# Side-chain substitutions in a minibinder against a DUF5333 protein

The target was a DUF5333 domain-containing protein from Methyloceanibacter, possibly a single domain of it. Its modelled binding site was largely helical and mixed hydrophobic patches with charged side chains.

Target sequence: MRLEARHFGLWGLLVAGAGLMGTQADAAISLAVALKNYYAEYEIVQQCARRSQLTVEDVETAGTAMAAIEKYYFGRDDGLNKAHLKNQAIADKNYSFKILERSGESGFRPYCQMSLNELLRKATEVGTPASTQ

Starting binder, 86 residues: EEEEEEEEAEELKKKIKKLFKNFAKYFKEKAEKSNDPKESYFLDFALEVAEIFQEEFEEGETKEEYEYLFNMAERNFNKFFRYLLQ

Folding the sequences together gives this model.
């Protein structure tokens, strides 16, 4: 009955709790970190296209998604420092690719598609009129 | 004040070390049980990433470094879990 919740839910709960509930006490910091993380996914998508793991069309689709995500976060806090967050996101992308290079190229393609999917999922979430935070 | 911050950083480090170990164990066990070569291949990659984060975390010294590494790992492992669940 609760076998799935026991096997995955405990581990997923710990990760989700740390990311959603337990480690974020300050909403303003959470908004800035969240937006920076999506900028990092967009940077990853762009780098993936340079490495021929995604297409130019994928980058254009990601750009549209990122614009919607930006609008959502700046709509909640228009004092967010776009340039600063983008610089942090570039550093995050560089770190991610250093890790990927150590782990070998076997994970590059699914990793690239995961980053695109994260942007698309978030853009859909924030583009739904009844979906608000 | 300084002693409390050092204790907080030490406790955070212990929690994160346990979290990375648990992720590595999870990915390893799931890879061993998988009958899908694509899934098994991805799980081996996820295991390697978890081990690399563990190494990077051990080299960290400050609360800010631990928080950065935790956020990076959390985002990546949440993506990995979503991928595994479709």
């Amino acid at each position: 009955m609760r076998l799935e919740a026991r096997h995955f839910g405990l581990w997923g709960l710990l990760v989700a709790g740390a990311g959603l509930m337990g480690t974020q006490a300050d909403a303003a910091i959470s908004l800035a970190v969240a937006l920076k993380n999506y900028y990092a996914e967009y940077e990853i998508v762009q780098q993936c296209a340079r490495r021929s793991q995604l297409t130019v069309e994928d980058v254009e689709t990601a750009g549209t998604a990122m614009a919607a995500i930006e609008k959502y976060y700046f709509g909640r806090d228009d004092g967010l420092n776009k340039a600063h967050l983008k610089n942090q996101a570039i550093a995050d992308k560089n770190y991610s690719f250093k890790i990927l290079e150590r782990s070998g190229e076997s994970g590059f393609r699914p990793y690239c598609q995961m980053s695109l999917n994260e942007l698309l999922r978030k853009a859909t979430e924030v583009g739904t009129p009844a979906s608000t935070q | 004040e300084e002693e409390e911050e050092e204790e907080e950083a030490e406790e955070l480090k212990k929690k994160i070390k346990k979290l990375f170990k648990n992720f590595a164990k999870y990915f390893k066990e799931k890879a061993e049980k998988s009958n899908d070569p694509k899934e098994s291949y991805f799980l081996d990659f996820a295991l390697e990433v978890a081990e690399i984060f563990q190494e990077e975390f051990e080299e960290g010294e400050t609360k800010e470094e631990y928080e950065y590494l935790f956020n990076m790992a959390e985002r990546n492992f949440n993506k990995f879990f979503r991928y595994l669940l479709q």

The binder's second helix lay along the target from Tyr95 to Met114, its third reached the target's Glu41, Asp92 and Tyr111, and its first touched the target's Trp11. All structures were predicted, and the effect of each substitution was inferred from computation rather than measured. Each variant was made from, and compared with, the best design so far.

## Phenylalanine 81 to leucine and arginine 82 to tryptophan

This variant ranked about level with the starting design and was not kept. Binder position 81 had no consistent contact with either side chain. Trp82 rested against the target's Met114, giving up a salt bridge to its Glu118 but also escaping the like charge of its Arg121. Gains and losses may have cancelled as the binder shifted.

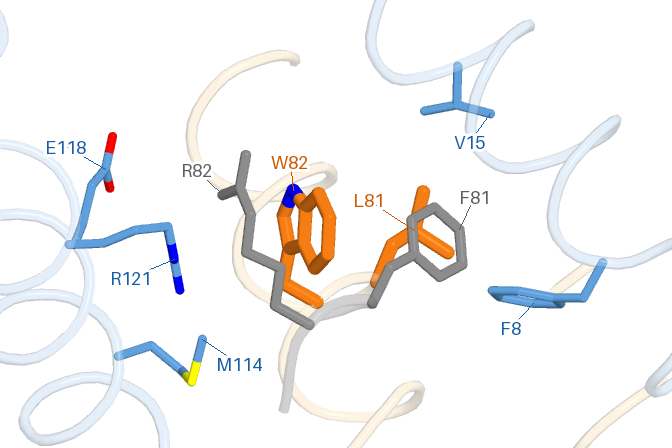
Phenylalanine 81 to leucine and arginine 82 to tryptophan near target Met114, Glu118 and Arg121, with old side chains gray, new ones orange and target residues blue. These views use one predicted model apiece and draw its polar contacts as dashes; the description keeps to bonds found in a majority of the models.

## Phenylalanine 70 to glycine and arginine 75 to glutamate

The pair was predicted to bind far worse. Binder Phe70 had touched the target's Ala18, and Arg75 its Asn37, but the variant could not be placed reliably. Glycine removes a hydrophobic side chain and weakens helices, while glutamate reverses a charge, so either could have been responsible.

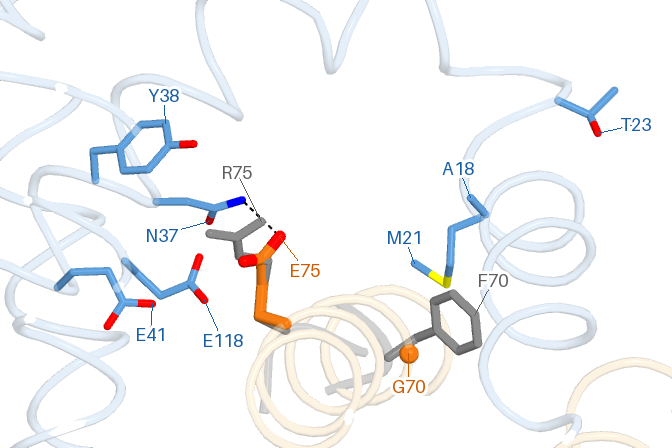
Phenylalanine 70 to glycine and arginine 75 to glutamate, with target Ala18, Asn37 and Glu41.

## Lysine 25 to arginine and lysine 79 to tyrosine

The variant ranked lower, and its placement was uncertain. Binder Lys25 had made no lasting contact, whereas Lys79 had formed a salt bridge with the target's Glu41 and a hydrogen bond with its Ser115. Losing that positive charge seemed the likelier cause.

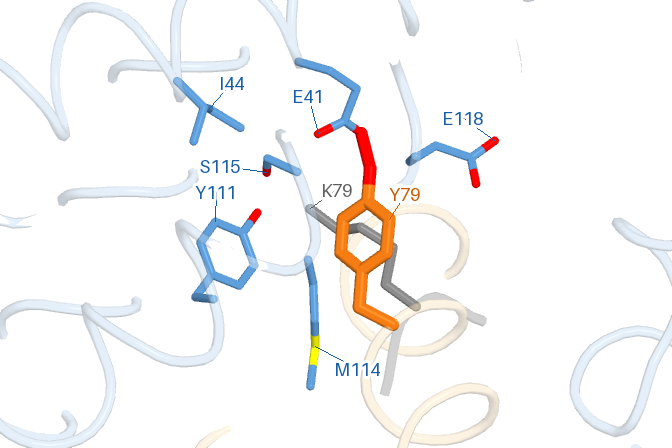
Lysine 79 to tyrosine, with target Glu41, Ser115 and Glu118.

## Tyrosine 41 to lysine and arginine 82 to methionine

These substitutions were computed to be favorable and gave a new best design so far. Binder Lys41 only grazed the target's Ser106, where tyrosine had packed, and Met82 lightly touched its Met114. Nearby, binder Phe45 traded the target's Tyr111 for Phe108, and Val49 gained a backbone hydrogen bond to target Ser103. Relief of repulsion from the target's Arg121 may have helped, though the tryptophan variant had shared that relief without an overall gain.

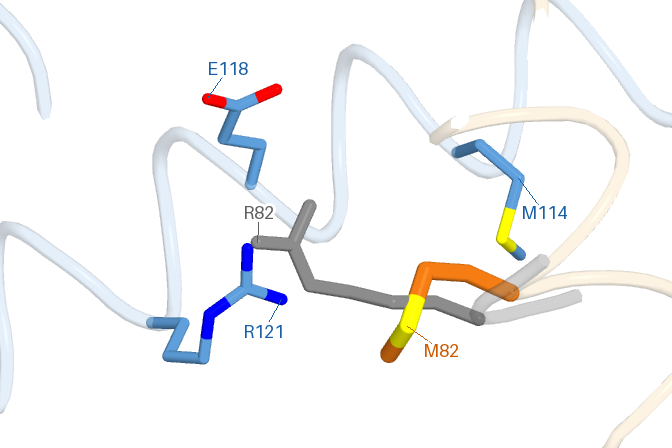
Arginine 82 to methionine, with target Met114, Glu118 and Arg121.

## Valine 49 to leucine and asparagine 76 to arginine

Predicted binding fell sharply. Binder Val49 had lain beside the target's Ser103, and Asn76 had hydrogen-bonded to its Ser96 and Tyr111. Both replacements were larger and may have crowded the interface, but no dependable model of the complex emerged to show this.

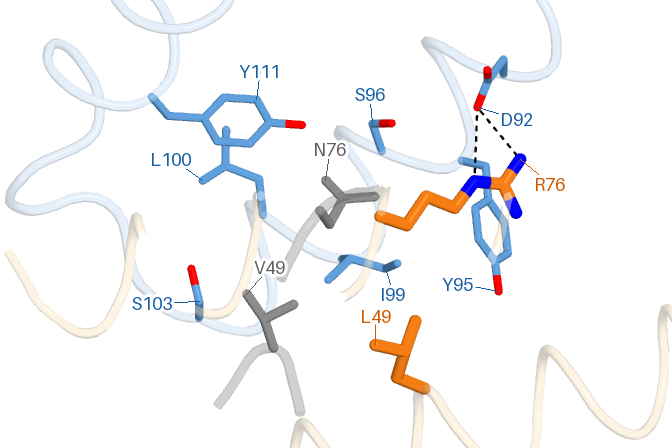
Valine 49 to leucine and asparagine 76 to arginine, with target Ser96, Ser103 and Tyr111.

## Phenylalanine 23 to leucine and glutamate 48 to serine

This variant ranked higher and became the best design so far. Binder Leu23 nestled against the target's Trp11 and Leu14, which phenylalanine had only brushed. Ser48 added a hydrogen bond to the target's Ser103, suggesting that a short hydroxyl side chain suited this close approach. The binder also moved, bringing its Lys15 against the target loop at Gly19 and Leu20. Either substitution could have driven the gain.

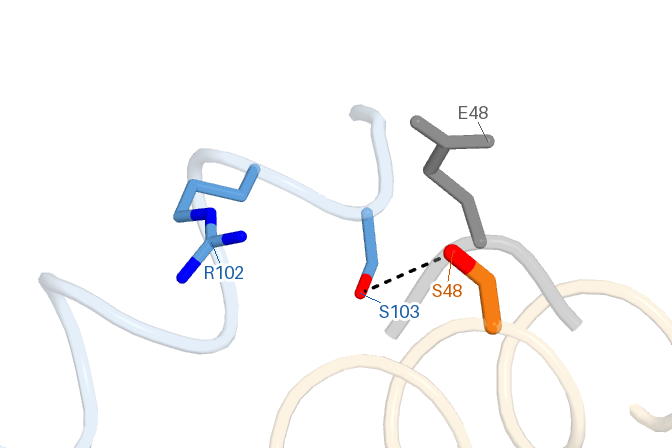
Glutamate 48 to serine, with target Arg102 and Ser103.

## Tyrosine 26 to tryptophan and phenylalanine 42 to isoleucine

The combination was computed to be unfavorable. Binder Trp26 kept tyrosine's contact with the target's Leu10, while Ile42 held the target's Pro110 but lost its Gly107. Glycine leaves a helix surface exposed, and a flat ring may have covered it better than a branched chain.

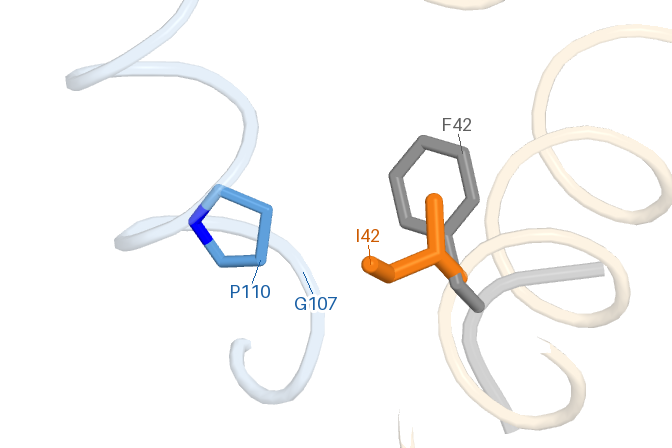
Phenylalanine 42 to isoleucine, with target Gly107 and Pro110.

## Phenylalanine 45 to glutamine and isoleucine 52 to methionine

The variant ranked far lower. Binder Met52 retained isoleucine's partners, but Phe45 had covered the target's Leu100, Ser103, Gly104, Gly107 and Phe108. Gln45 formed hydrogen bonds there and lost Phe108, while the binder's Lys15 left the target loop. Polar bonds apparently did not replace a buried ring.

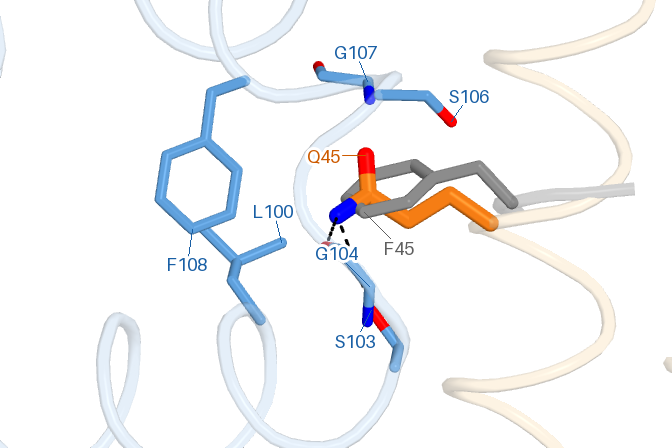
Phenylalanine 45 to glutamine, with target Leu100, Ser103, Gly104, Gly107 and Phe108.

## Leucine 23 to aspartate and phenylalanine 42 to valine

Much weaker binding was predicted. Binder Asp23 only skimmed the target's Trp11 and Leu14, a hydrophobic patch offering little to a carboxylate. Val42 held neither Gly107 nor Pro110 of the target, and the binder changed position. Both losses of nonpolar surface plausibly contributed.

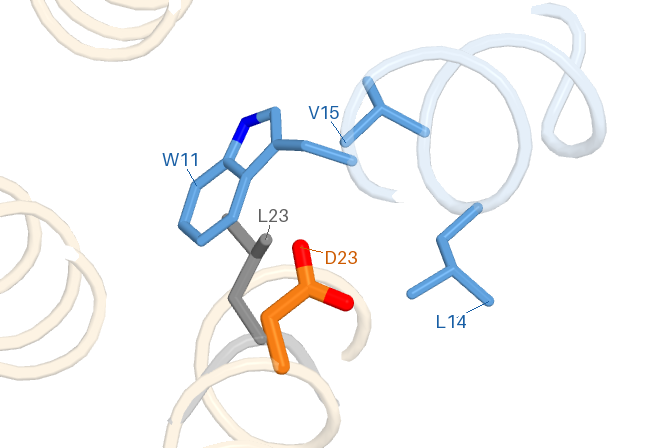
Leucine 23 to aspartate, with target Trp11, Leu14 and Val15 and the old binder overlaid on the new pose.

## Leucine 12 to phenylalanine and glutamate 56 to aspartate

This pair was computed to be strongly unfavorable. Binder Phe12 lost leucine's faint contact with the target's Leu20 and Gln24. In a shifted complex, Asp56 kept the hydrogen bond to the target's Tyr95 but lost both Ile99 and the salt bridge to Arg102, perhaps because aspartate is one carbon shorter.

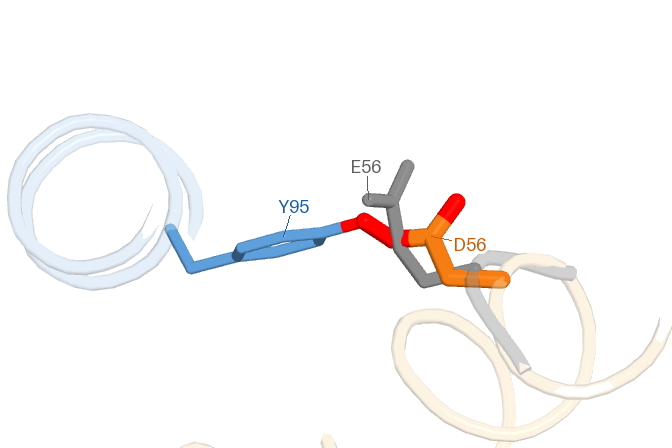
Glutamate 56 to aspartate, with target Tyr95 and the old binder overlaid on the new pose.

## Alanine 73 to arginine and asparagine 78 to valine

The result ranked far below the best design so far. Binder Ala73 had grazed the target's Trp11, and Asn78 had leaned on it. Arg73 instead met the target's Tyr95, and Val78 found no regular partner. The bulky arginine may have displaced the binder, although valine is also a poor helix former.

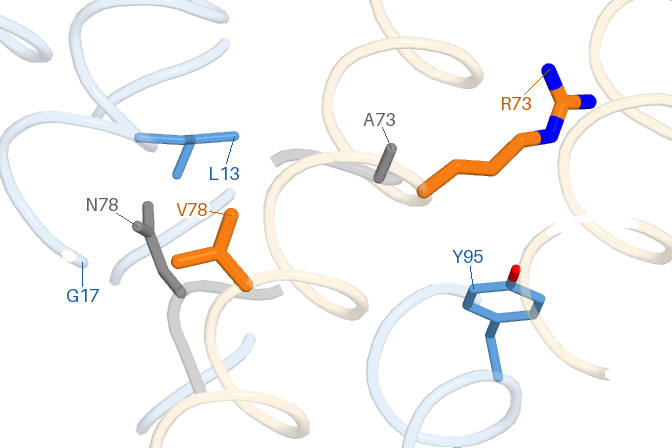
Alanine 73 to arginine and asparagine 78 to valine, with target Leu13, Gly17 and Tyr95 and the old binder overlaid on the new pose.

## Serine 48 to proline and tyrosine 83 to serine

The variant was predicted to bind much worse. Binder Pro48 lost the hydrogen bond to the target's Ser103 and probably strained its own helix. Ser83 still touched the target's Pro110 but no longer covered its Met114, and the binder settled differently.

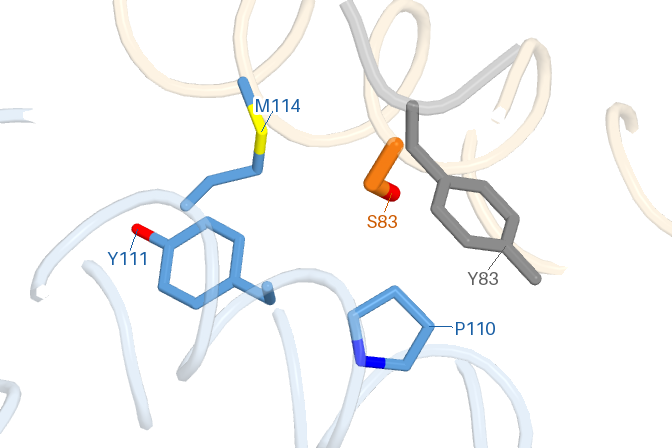
Tyrosine 83 to serine, with target Pro110, Tyr111 and Met114.

## Glutamate 56 to aspartate and phenylalanine 81 to tyrosine

These substitutions ranked far lower. Binder Asp56 again lacked the salt bridge to the target's Arg102. Phe81, free of contacts at the start, had by now come to lie against the target's Leu10, Trp11 and Leu14, whereas Tyr81 merely brushed its Arg6. The added hydroxyl may have been hard to bury in that patch.

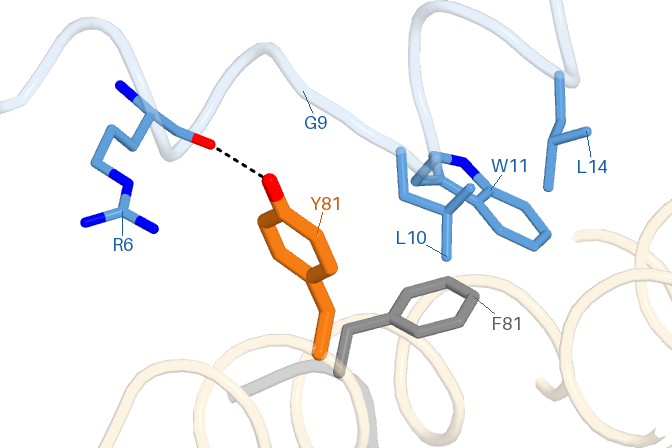
Phenylalanine 81 to tyrosine, with target Arg6, Leu10, Trp11 and Leu14.

## Glutamate 56 to leucine and tyrosine 83 to phenylalanine

The computed effect was again strongly unfavorable. Binder Phe83 preserved the contacts with target Pro110 and Met114. Leu56 lay against the target's Tyr95 and Ile99 but could form neither the hydrogen bond nor the salt bridge. Together with the aspartate variants, this suggested that position 56 needed both charge and reach.

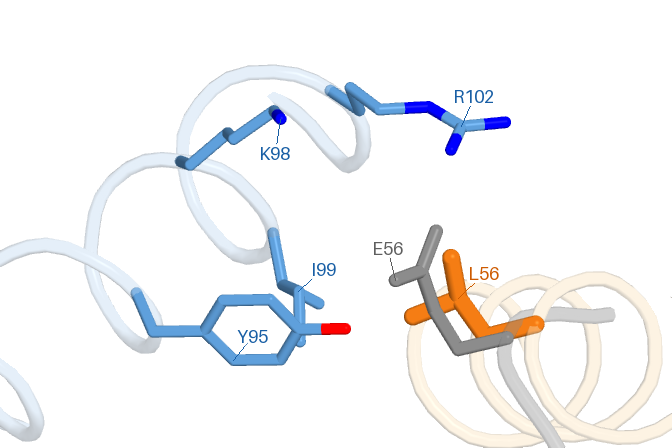
Glutamate 56 to leucine, with target Tyr95, Ile99 and Arg102.

## Phenylalanine 70 to isoleucine and asparagine 76 to leucine

Predicted binding worsened. Binder Phe70 had spanned the target's Trp11, Val15, Leu20 and Gln24, none of which the smaller Ile70 held. Leu76 stayed against the target's Tyr111 without asparagine's hydrogen bonds. Either loss could have mattered.

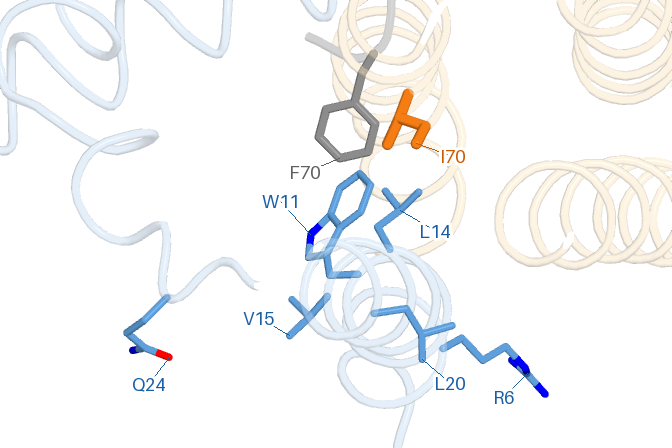
Phenylalanine 70 to isoleucine, with target Trp11, Val15, Leu20 and Gln24.

## Phenylalanine 45 to histidine and methionine 72 to lysine

This variant fell far down the ranking. As the binder moved, His45 retained only the target's Ser103 from phenylalanine's broad footprint, while Lys72 kept methionine's contacts with target Asp92 and Tyr95. As with glutamine, a more polar residue at 45 seemed poorly suited.

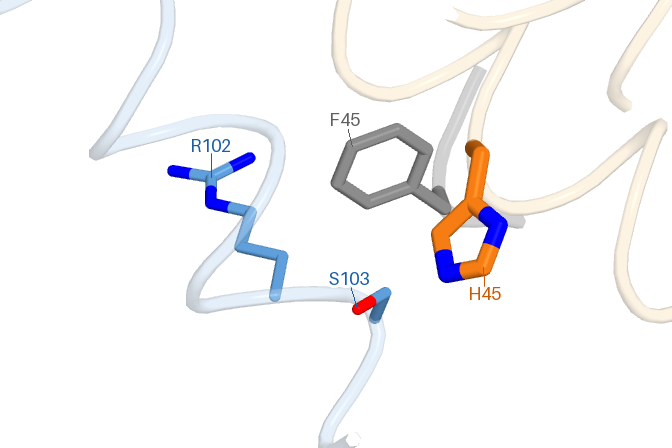
Phenylalanine 45 to histidine, with target Arg102 and Ser103 and the old binder overlaid on the new pose.

## Tyrosine 68 to histidine and glutamate 74 to arginine

The pair ranked lower. Binder His68 touched the target's Gln88, abandoning tyrosine's hydrogen bond to Asp92 and contact with Tyr95. Glu74 had paired with the target's Arg6 and lain against its Trp11, but Arg74 only grazed its Val15. Shorter reach at 68 and reversed charge at 74 were both plausible causes.

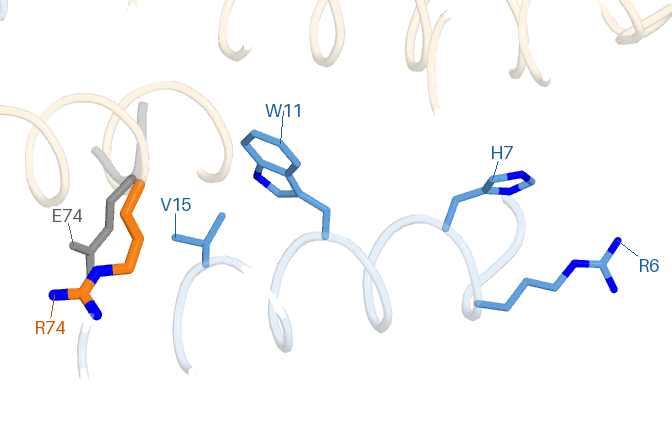
Glutamate 74 to arginine, with target Arg6, Trp11 and Val15.

## Glutamate 8 to methionine and phenylalanine 53 to tyrosine

The variant was predicted to bind better and was kept. Binder position 8 remained without a stable contact, and Tyr53 met the target's Tyr95 and Ile99 just as phenylalanine had. Binder Asn76 even lost its hydrogen bonds, so the contacts did not explain the gain.

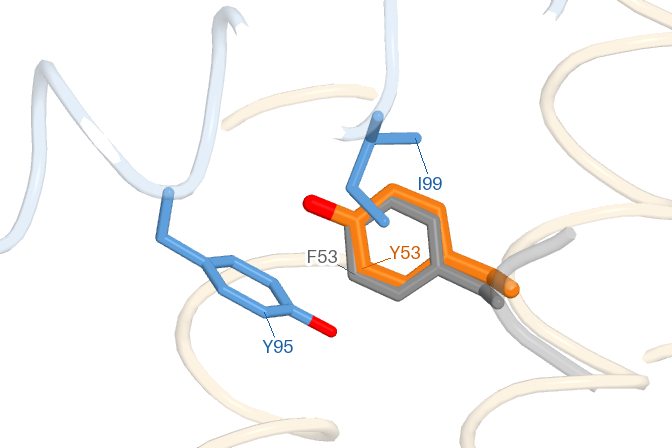
Phenylalanine 53 to tyrosine, with target Tyr95 and Ile99.

## The final design and the target's preferences

This last variant was the best overall, ranking far above the start with a confidently predicted interface. It carried Met8, Leu23, Lys41, Ser48, Tyr53 and Met82.

Final sequence: EEEEEEEMAEELKKKIKKLFKNLAKYFKEKAEKSNDPKESKFLDFALSVAEIYQEEFEEGETKEEYEYLFNMAERNFNKFFMYLLQ

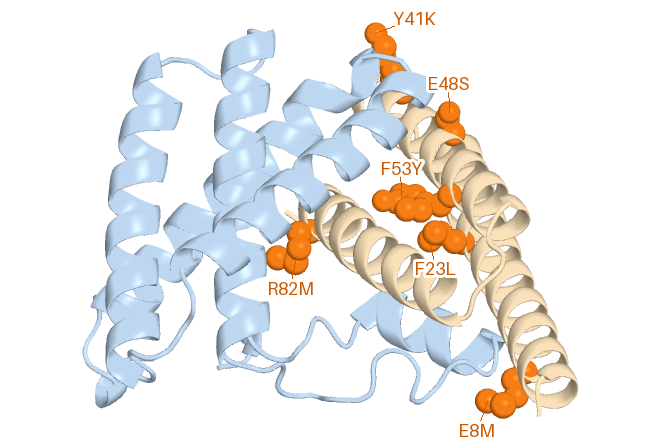
The final complex, with the target pale blue, the binder pale orange and side chains that differ from the start as orange spheres.

Because substitutions came in pairs, preferences at single positions remained inferences. The predictions favored hydrophobic cover of two target surfaces. On the helix from Tyr95 to Met114, this meant binder phenylalanines at 42 and 45 over the glycine-rich stretch, with aromatic rings at 53 and 83. Around the target's Trp11 and Leu14, it meant binder Leu23, Phe70 and Phe81.

The favored polar residues matched their partners in length and charge: binder Ser48 for target Ser103, Glu56 for Tyr95 and Arg102, Tyr68 for Asp92, and Lys79 for Glu41. The predictions argued against polar residues at binder positions 23, 45 and 81, smaller side chains at 42 and 70, and shortening or neutralizing Glu56. Arginine at 73 or 76, charge reversal at 74 or 75, and glycine or proline within the contacting helices also appeared only in lower-ranked variants.